# Editing an antibody Fv against an LprI-like domain

The surface this antibody Fv covers is mostly helical, with charged side chains set around a small hydrophobic patch and loops at the edges. It belongs to the target, Lysozyme inhibitor LprI-like N-terminal domain-containing protein. All structures and binding outcomes here are computed rather than measured.

Target sequence: MKSLFLFLLLTTGSLVAFSQTQSAMNKQAGQDYKDADKKLNDIYQLILKDYAANKAFISNLKDAQRIWIQFRDAQVKAMYPAAAKNYGSVFPMCRANYLTELTHQRTEALRVWLNGLPQGDVCTGSIGDKTGN

Starting Fv: VH: DVQLQESGPSLVKPSQTLSLTCSVTGDSITSDSWSWIRKFPGNRLEYMGYVSFEGDTFYNPSLKSRISITRDTSKNQYYLDLNSVTTEDTATYYCANGNLRYWGQGTLVTVSA VL: DIVLTQSPATLSVTPGNSVSLSCRASQSVDIDFHWYQQKSHESPRLLIKAADILMSGIPSRFSGSGSGTDFTLSINSVETEDFGMYFCQQGKTDNPTFGGGTKLEIK

The two are predicted to dock like this:
């Protein structure tokens, strides 16, 4: 998907031209991240609710989520290691978009505890195991 | 895996207590919360209450003090008692686990003189 | 209690066409919102958990969307086995509630 990205902005006629108001684009990206973060936390809380009787799983999931938050923040620093001013006025938008991407990936990784694995998968682990044995 | 089966009378007289049993196989009842739901004629579903994996209960306020949900962990069963029934309590009664993923087949209970 | 209002009450469709079912909550339930199918003489079957998570074993023609108060169940290219009742359910509060249902029937 090469030069077709040149005009794949969703803007024809009715959309605000985002390149004209970087402040508005930064604000929208920040809101998109807040929405993604809320979705992840809601998914996480539903898993904790569903598996409340499996103490070992709950303890290990809490540890994993805490470590993932540390990983997320470190990965953002690896992507943008320089001072914010060095990336220009687009930086708040770019950083928020990257956080959103990482957060969606984590949400997808957690969804299996709510919907299960494909039929016939033998590598289920704790998925669906409300008891912990 | 987890299977639930309701049992109890299909006919109860007004003012009596409706008593149902849910038998759970494929999992221990101490490992989940367990619910009762009923479906009235006309397809309206009502959540009745649950007993938690710790043994705590919640009851729908609309049922007030008429409802009791208990369990017997040695039999892997939990129970519904609904007191002072009227014809308005005629419904199909379902047991289900806490997140309503697994349901019993349902049992029709008619309240009639 | 959180009231869930489903619309339409009845939806007639020719197999092969696509449909959308609506459910609105009287207050926000975040994503603690679920869709069930109930065919004649069967117990309810969980289709969609957490607004948009398709349960394992449910056909991919089913999808869910929404958060907060407005939720949609979509069925792309309805098949004959899809006819029956569809219920929404919220789990946000200690007193879960169900919508009044939508009957999906052959046109």
């Amino acid at each position: 998907m090469k030069s077709l990205f040149l005009f794949l902005l969703l803007t024809t006629g009715s959309l605000v031209a985002f390149s004209q108001t970087q402040s508005a684009m930064n604000k929208q990206a920040g809101q998109d991240y807040k929405d993604a973060d809320k979705k992840l936390n809601d998914i996480y809380q539903l898993i904790l609710k569903d598996y409340a009787a499996n103490k070992a799983f709950i303890s290990n999931l809490k540890d994993a989520q805490r470590i993932w938050i540390q990983f997320r923040d470190a990965q953002v620093k690896a992507m943008y290691p320089a001072a914010a001013k060095n990336y220009g006025s687009v930086f708040p938008m770019c950083r928020a978009n990257y956080l959103t991407e990482l957060t969606h990936q984590r949400t997808e990784a957690l969804r299996v505890w709510l919907n299960g694995l494909p039929q016939g998968d033998v590598c289920t682990g704790s998925i669906g195991d409300k008891t912990g044995n | 895996d987890v299977q639930l089966q309701e049992s109890g009378p299909s006919l109860v007289k007004p003012s009596q207590t409706l008593s149902l049993t849910c038998s759970v196989t494929g999992d221990s009842i101490t490992s989940d919360s367990w619910s009762w739901i009923r479906k009235f004629p006309g397809n309206r579903l009502e959540y009745m209450g649950y007993v938690s994996f710790e043994g705590d209960t919640f009851y729908n306020p609309s049922l007030k003090s008429r409802i009791s949900i208990t369990r017997d962990t040695s039999k892997n069963q939990y129970y519904l008692d609904l007191n002072s029934v009227t014809t308005e309590d005629t419904a199909t009664y379902y047991c289900a686990n806490g997140n309503l993923r697994y349901w019993g087949q349902g049992t029709l209970v008619t309240v009639s003189a | 209690d959180i009231v869930l209002t489903q619309s339409p009450a009845t939806l007639s469709v020719t197999p092969g066409n696509s449909v959308s079912l609506s459910c609105r909550a009287s207050q926000s339930v975040d994503i603690d919102f679920h869709w069930y199918q109930q065919k004649s003489h069967e117990s309810p079957r969980l289709l969609i958990k957490a607004a948009d998570i398709l349960m394992s074993g449910i056909p991919s023609r089913f999808s869910g969307s929404g958060s907060g108060t407005d939720f949609t169940l979509s069925i792309n290219s309805v098949e004959t086995e899809d006819f029956g009742m569809y219920f929404c359910q919220q789990g946000k509060t200690d007193n879960p509630t169900f919508g009044g249902g939508t009957k999906l029937e052959i046109k």

HC and LC mark the binder's heavy and light chains, each numbered sequentially and not by an antibody scheme. Every candidate makes one edit to the parent sequence, the best design so far, and is compared with it.

## 1. LC position 56

What does S to R at position 56, in LC CDR-L2, do to binding?

Prediction: The edit is predicted to strengthen binding. LC S56 hydrogen-bonds to the backbone of target N115 and L117. Arginine lies along target N115, G116, L117 and P118, and bonds to the backbone of G116 and L117. Its length probably lets it cover more of this loop while still offering hydrogen-bond donors. LC R56 enters the parent sequence.

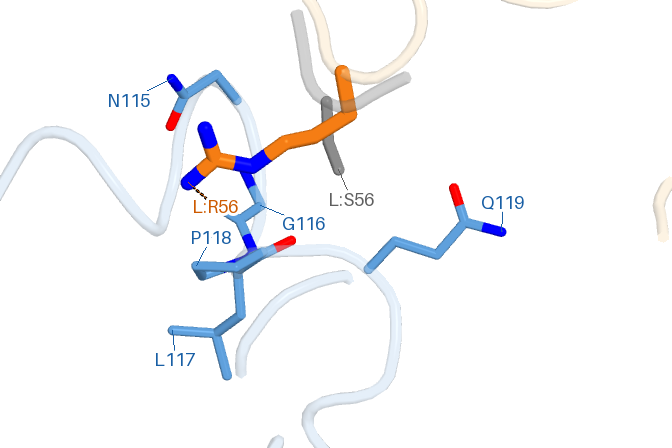
S to R at LC position 56 beside target N115 to Q119, with the old side chain gray, the new one orange and target residues blue. Only one of the repeated predictions is pictured each time, with dashes for its possible hydrogen bonds; the text goes by what most predictions agree on, which may be fewer bonds.

## 2. LC position 50

How does a candidate with A to V at position 50, in LC CDR-L2, fare?

Prediction: It is a far poorer predicted binder. LC A50 just grazes the hydrophobic patch of target I43, L46 and L114. With valine, the Fv cannot be placed reliably on the target, so the new contacts are unknown. The space may be too tight for a branched side chain. Alanine stays.

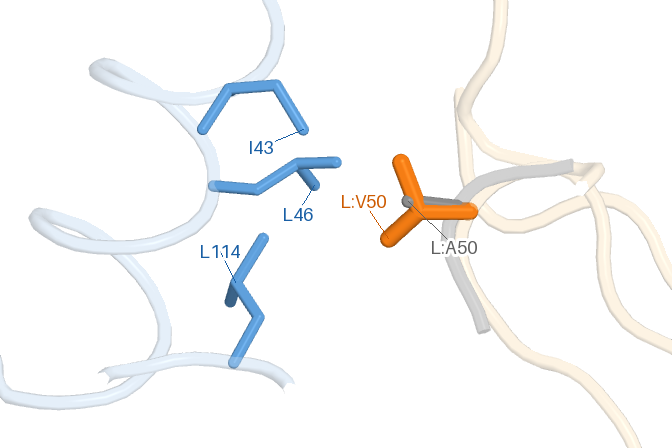
A to V at LC position 50, with target I43, L46 and L114.

## 3. LC position 49

What follows from K to M at position 49, in the LC framework?

Prediction: Predicted binding is about the same. LC K49 forms a salt bridge with target D50 and rests against target L114. Methionine keeps only the L114 contact. Elsewhere, HC F53 leaves target A52, and LC L54 loses its backbone hydrogen bond to target N115. This salt bridge seems dispensable, but the edit brings no gain and is not kept.

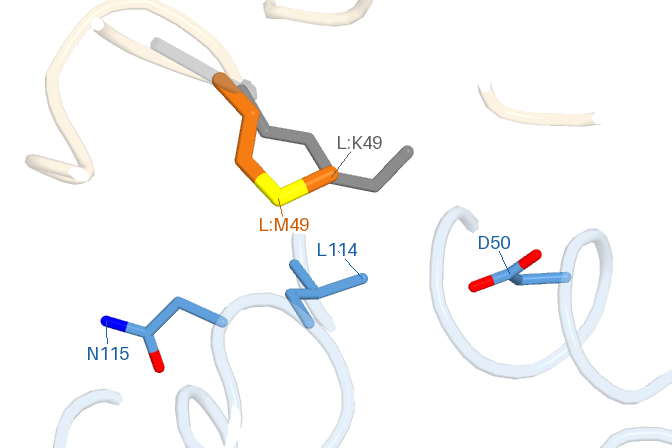
K to M at LC position 49, with target D50, L114 and N115.

## 4. HC position 30

What is the effect of T to Q at position 30, in HC CDR-H1?

Prediction: The predicted effect is neutral. Threonine and glutamine each only brush target T131, which suggests that the position is too peripheral for the extra length to matter. The parent sequence is unchanged.

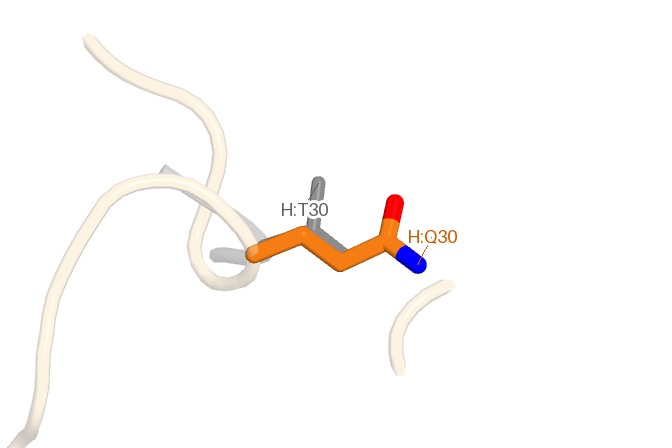
T to Q at HC position 30, with no target residue near enough to draw.

## 5. LC position 31

How does binding respond to I to Y at position 31, in LC CDR-L1?

Prediction: This candidate is predicted to bind more tightly. LC I31 sits against target K39, D42, I43 and L46, whereas tyrosine contacts only K39 and D42. The shorter contact list does not itself explain the gain. Possibly a flat ring with a polar tip suits this charged stretch of helix better than an aliphatic group does. LC Y31 is carried forward.

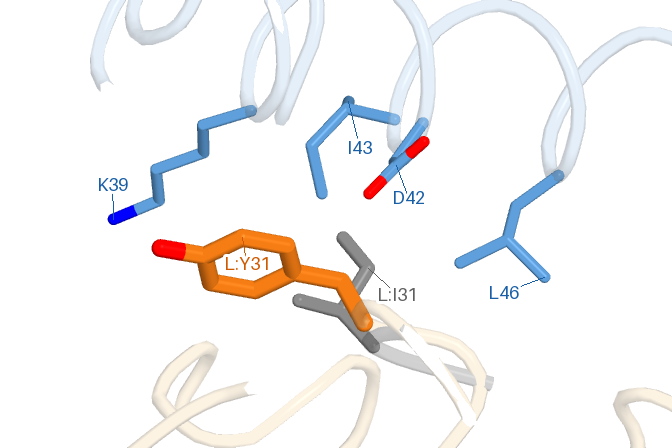
I to Y at LC position 31, with target K39, D42, I43 and L46.

## 6. HC position 31

What happens with S to G at position 31, in HC CDR-H1?

Prediction: Predicted binding hardly changes. HC S31 lies against target T131, while glycine only skims target A53, K130 and T131. The serine contact appears to contribute little. The parent sequence keeps serine.

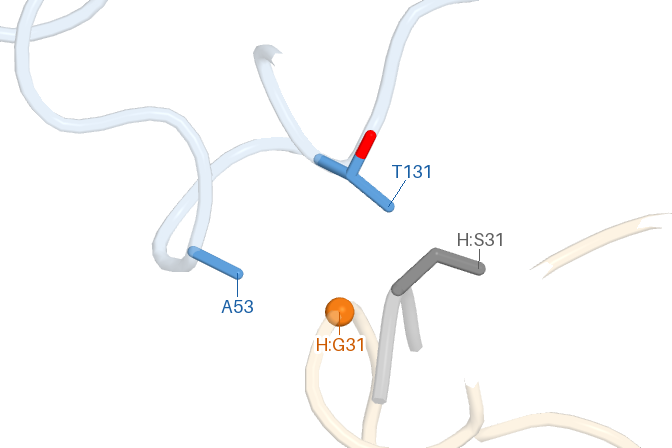
S to G at HC position 31, with target A53 and T131.

## 7. HC position 99

What does N to G at position 99, in HC CDR-H3, do to binding?

Prediction: Predicted binding is much weaker. HC N99 presses against target D50 and hydrogen-bonds to it, an amide being a natural donor to a carboxylate. Glycine holds no lasting contact with the target. Losing that pairing is the likely cause, and a more flexible loop may add to the cost. Asparagine stays.

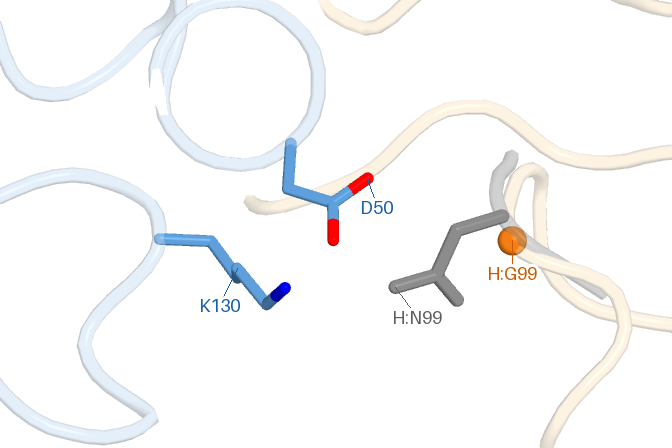
N to G at HC position 99, with target D50 and K130.

## 8. LC position 56

How does a candidate with R to K at position 56, in LC CDR-L2, compare?

Prediction: It is predicted to bind more weakly. In the current parent's model, LC R56 contacts target L117 and P118 and makes a backbone-to-backbone hydrogen bond with target N115. Lysine keeps the packing and the charge but loses that bond. Positive charge alone seems insufficient, and arginine's broader end may seat the loop better. Arginine is retained.

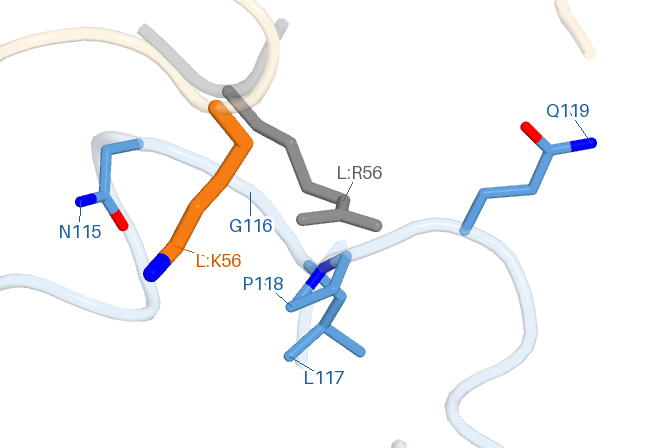
R to K at LC position 56, with target N115 to Q119.

## 9. LC position 31

What follows from Y to F at position 31, in LC CDR-L1?

Prediction: The predicted effect is negative. Either ring lies against target K39 and D42, and with phenylalanine LC D30 even gains packing against target K38, so the contacts do not account for the loss. Since only the hydroxyl is removed, its polarity plausibly helps between these charged neighbors. Tyrosine stays.

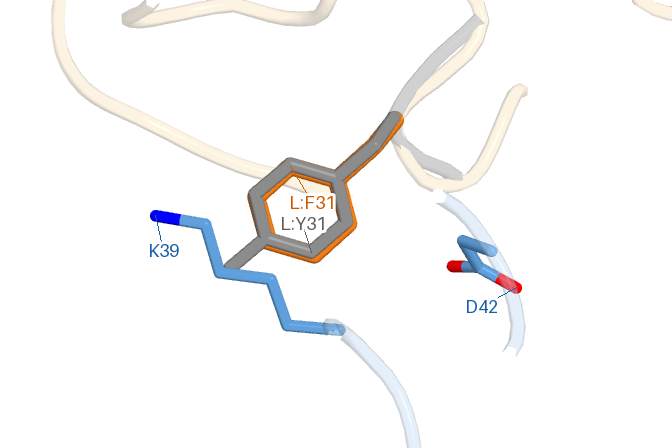
Y to F at LC position 31, with target K39 and D42.

## 10. HC position 99

What is the effect of N to L at position 99, in HC CDR-H3?

Prediction: The edit is predicted to weaken binding greatly. Leucine is close to asparagine in size and touches target K49 and D50, but cannot supply the hydrogen bond to D50. The salt bridge from LC K49 to target D50 also disappears, though candidate 3 tolerates that loss. Together with the glycine result, this points to the amide's hydrogen bond as what matters. The edit is dropped.

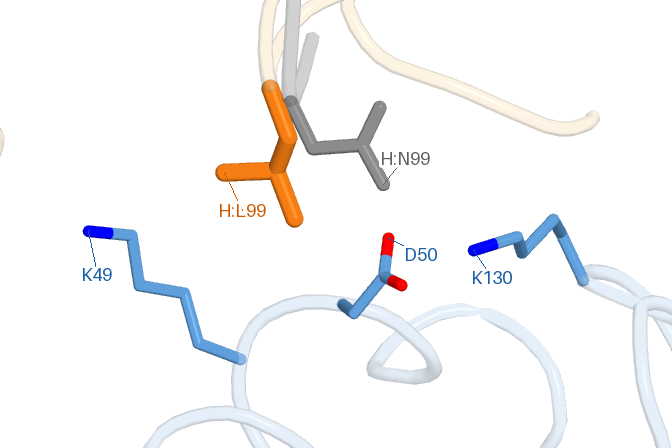
N to L at HC position 99, with target K49, D50 and K130.

## 11. LC position 52

How does binding respond to D to L at position 52, in LC CDR-L2?

Prediction: The candidate is a much poorer predicted binder. LC D52 forms a salt bridge with target K39. The leucine variant yields no trustworthy arrangement of the complex, so its contacts cannot be read. A reasonable inference is that a hydrophobic group cannot replace the lysine's charge partner. Aspartate stays.

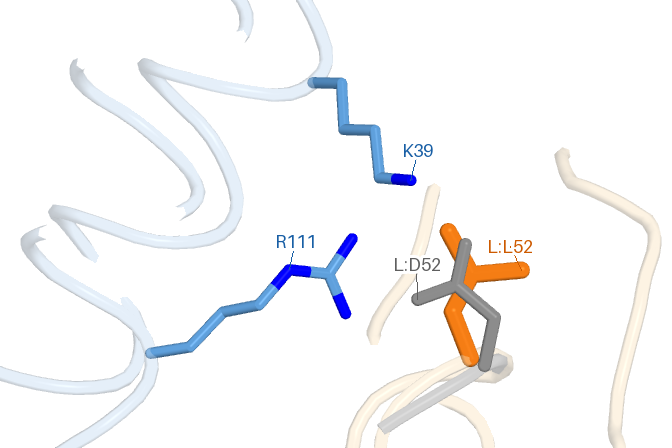
D to L at LC position 52, laid onto the parent's pose, with target K39 and R111.

## 12. LC position 32

What happens with D to Q at position 32, in LC CDR-L1?

Prediction: Predicted binding is weaker. LC D32 touches target L46 and forms a salt bridge with target K49. Neutral glutamine keeps the L46 contact but not the bridge, and the backbone hydrogen bond from LC G91 to target K49 goes too.

Nearby contacts shift: LC D30 moves its packing from target D42 to K38, LC I53 trades target L114 for I43, and LC Y31 gains a backbone hydrogen bond to target D42. These apparently do not make up for the looser hold on target K49. The parent sequence is unchanged.

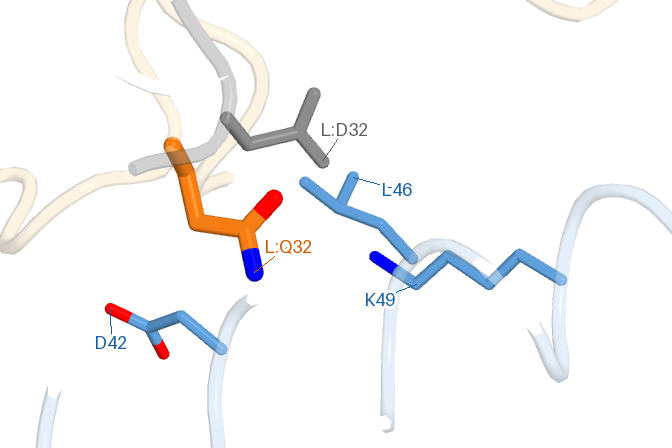
D to Q at LC position 32, with target D42, L46 and K49.

## 13. LC position 96

How does a candidate with P to K at position 96, in LC CDR-L3, fare?

Prediction: It is a better predicted binder. Neither proline nor lysine touches the target consistently, so direct contacts offer no explanation. An indirect effect on loop shape or overall charge is possible. LC K96 joins the parent sequence.

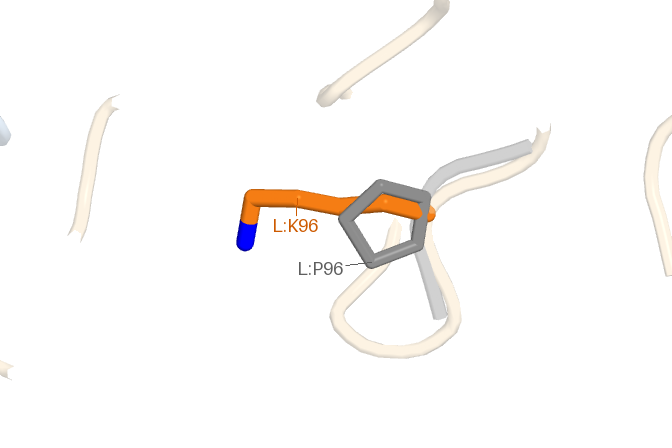
P to K at LC position 96, with no target residue near enough to draw.

## 14. LC position 56

What does R to S at position 56, in LC CDR-L2, do in this parent sequence?

Prediction: Restoring the starting residue is predicted to weaken binding. Here LC R56 bonds to the backbone of target G116 and L117 and rests on target L117 and P118. Serine bonds to the backbone of target N115 and L117 but gives up the packing. As in candidate 1, arginine's reach along the loop seems useful, and it stays.

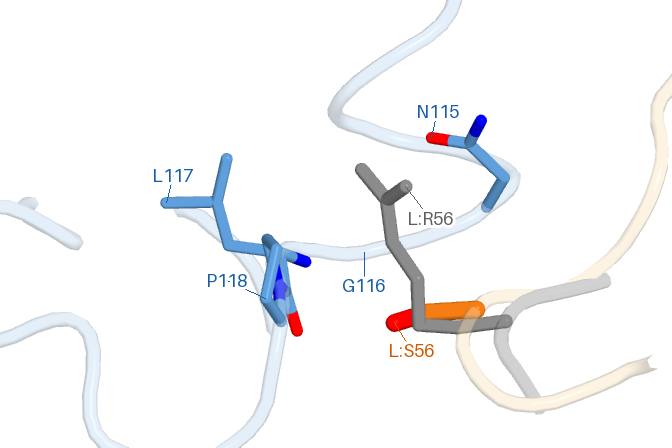
R to S at LC position 56, with target N115, G116, L117 and P118.

## 15. LC position 53

What follows from I to H at position 53, in LC CDR-L2?

Prediction: The candidate is predicted to bind about as tightly as its parent. LC I53 lies against target R111, L114 and N115. Histidine still contacts R111 and L114, and now hydrogen-bonds to N115. HC Y102 gains a hydrogen bond to the backbone of target L117, and LC D52 a salt bridge with target R111. However, LC D32 loses its packing with target L46, as does LC R56 with target L117. Gains and losses may cancel, and isoleucine is retained.

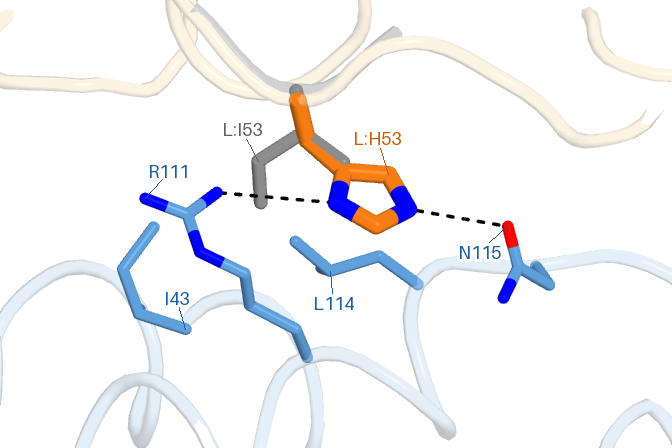
I to H at LC position 53, with target I43, R111, L114 and N115.

## 16. LC position 91

What is the effect of G to D at position 91, in LC CDR-L3?

Prediction: The predicted effect is strongly negative. LC G91 hydrogen-bonds through its backbone to target K49. Aspartate keeps this bond and adds a salt bridge to the same lysine, but LC D32 loses its own. The new acid probably competes with the old one, and it may also crowd a site suited to glycine. Glycine stays.

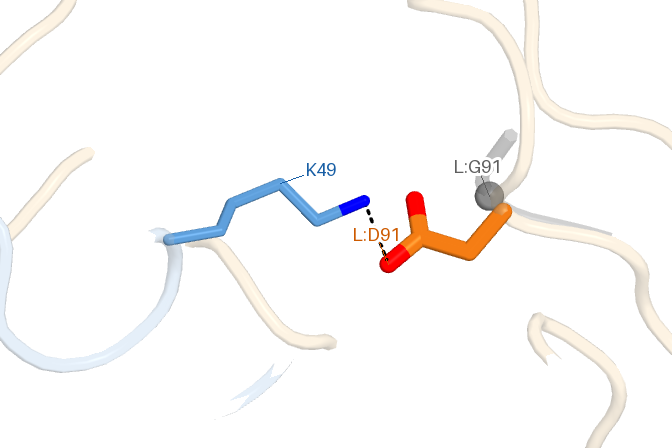
G to D at LC position 91, with target K49.

## The resulting design

The best design is candidate 13, a far better predicted binder than the start, with a confidently modelled interface. Its edits are all in LC: I to Y at position 31, S to R at position 56 and P to K at position 96.

Final Fv: VH: DVQLQESGPSLVKPSQTLSLTCSVTGDSITSDSWSWIRKFPGNRLEYMGYVSFEGDTFYNPSLKSRISITRDTSKNQYYLDLNSVTTEDTATYYCANGNLRYWGQGTLVTVSA VL: DIVLTQSPATLSVTPGNSVSLSCRASQSVDYDFHWYQQKSHESPRLLIKAADILMRGIPSRFSGSGSGTDFTLSINSVETEDFGMYFCQQGKTDNKTFGGGTKLEIK

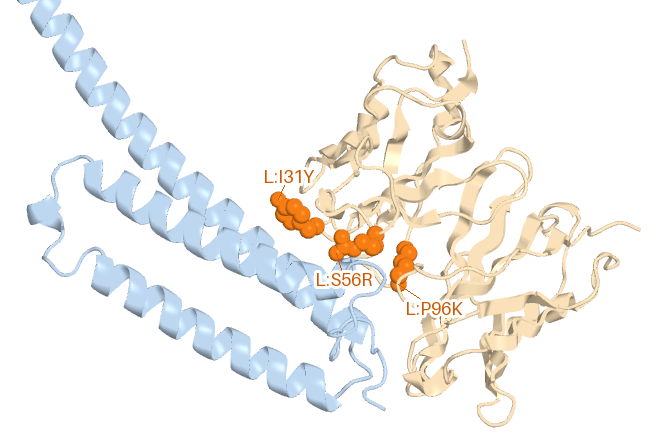
The whole final complex, with the target pale blue, the binder pale orange and side chains that differ from the start as orange spheres.

## What this target wants from a binder

The predictions favor well-placed polar partners along the target's charged helix: aspartate at LC 52 for target K39, aspartate at LC 32 and the backbone of glycine at LC 91 for target K49, and asparagine at HC 99 for target D50. They also favor tyrosine, hydroxyl included, at LC 31, a small alanine at LC 50 facing the hydrophobic patch, and arginine at LC 56 along the target loop from G116 to P118. Lysine is preferred to proline at LC 96, for reasons the contacts do not reveal.

HC 30, HC 31, LC 49 and LC 53 each tolerate the one edit tried, without benefit. The predictions argue against adding bulk at LC 50, removing the charge at LC 32 or LC 52, giving up the hydrogen bond at HC 99, or placing a rival acid at LC 91.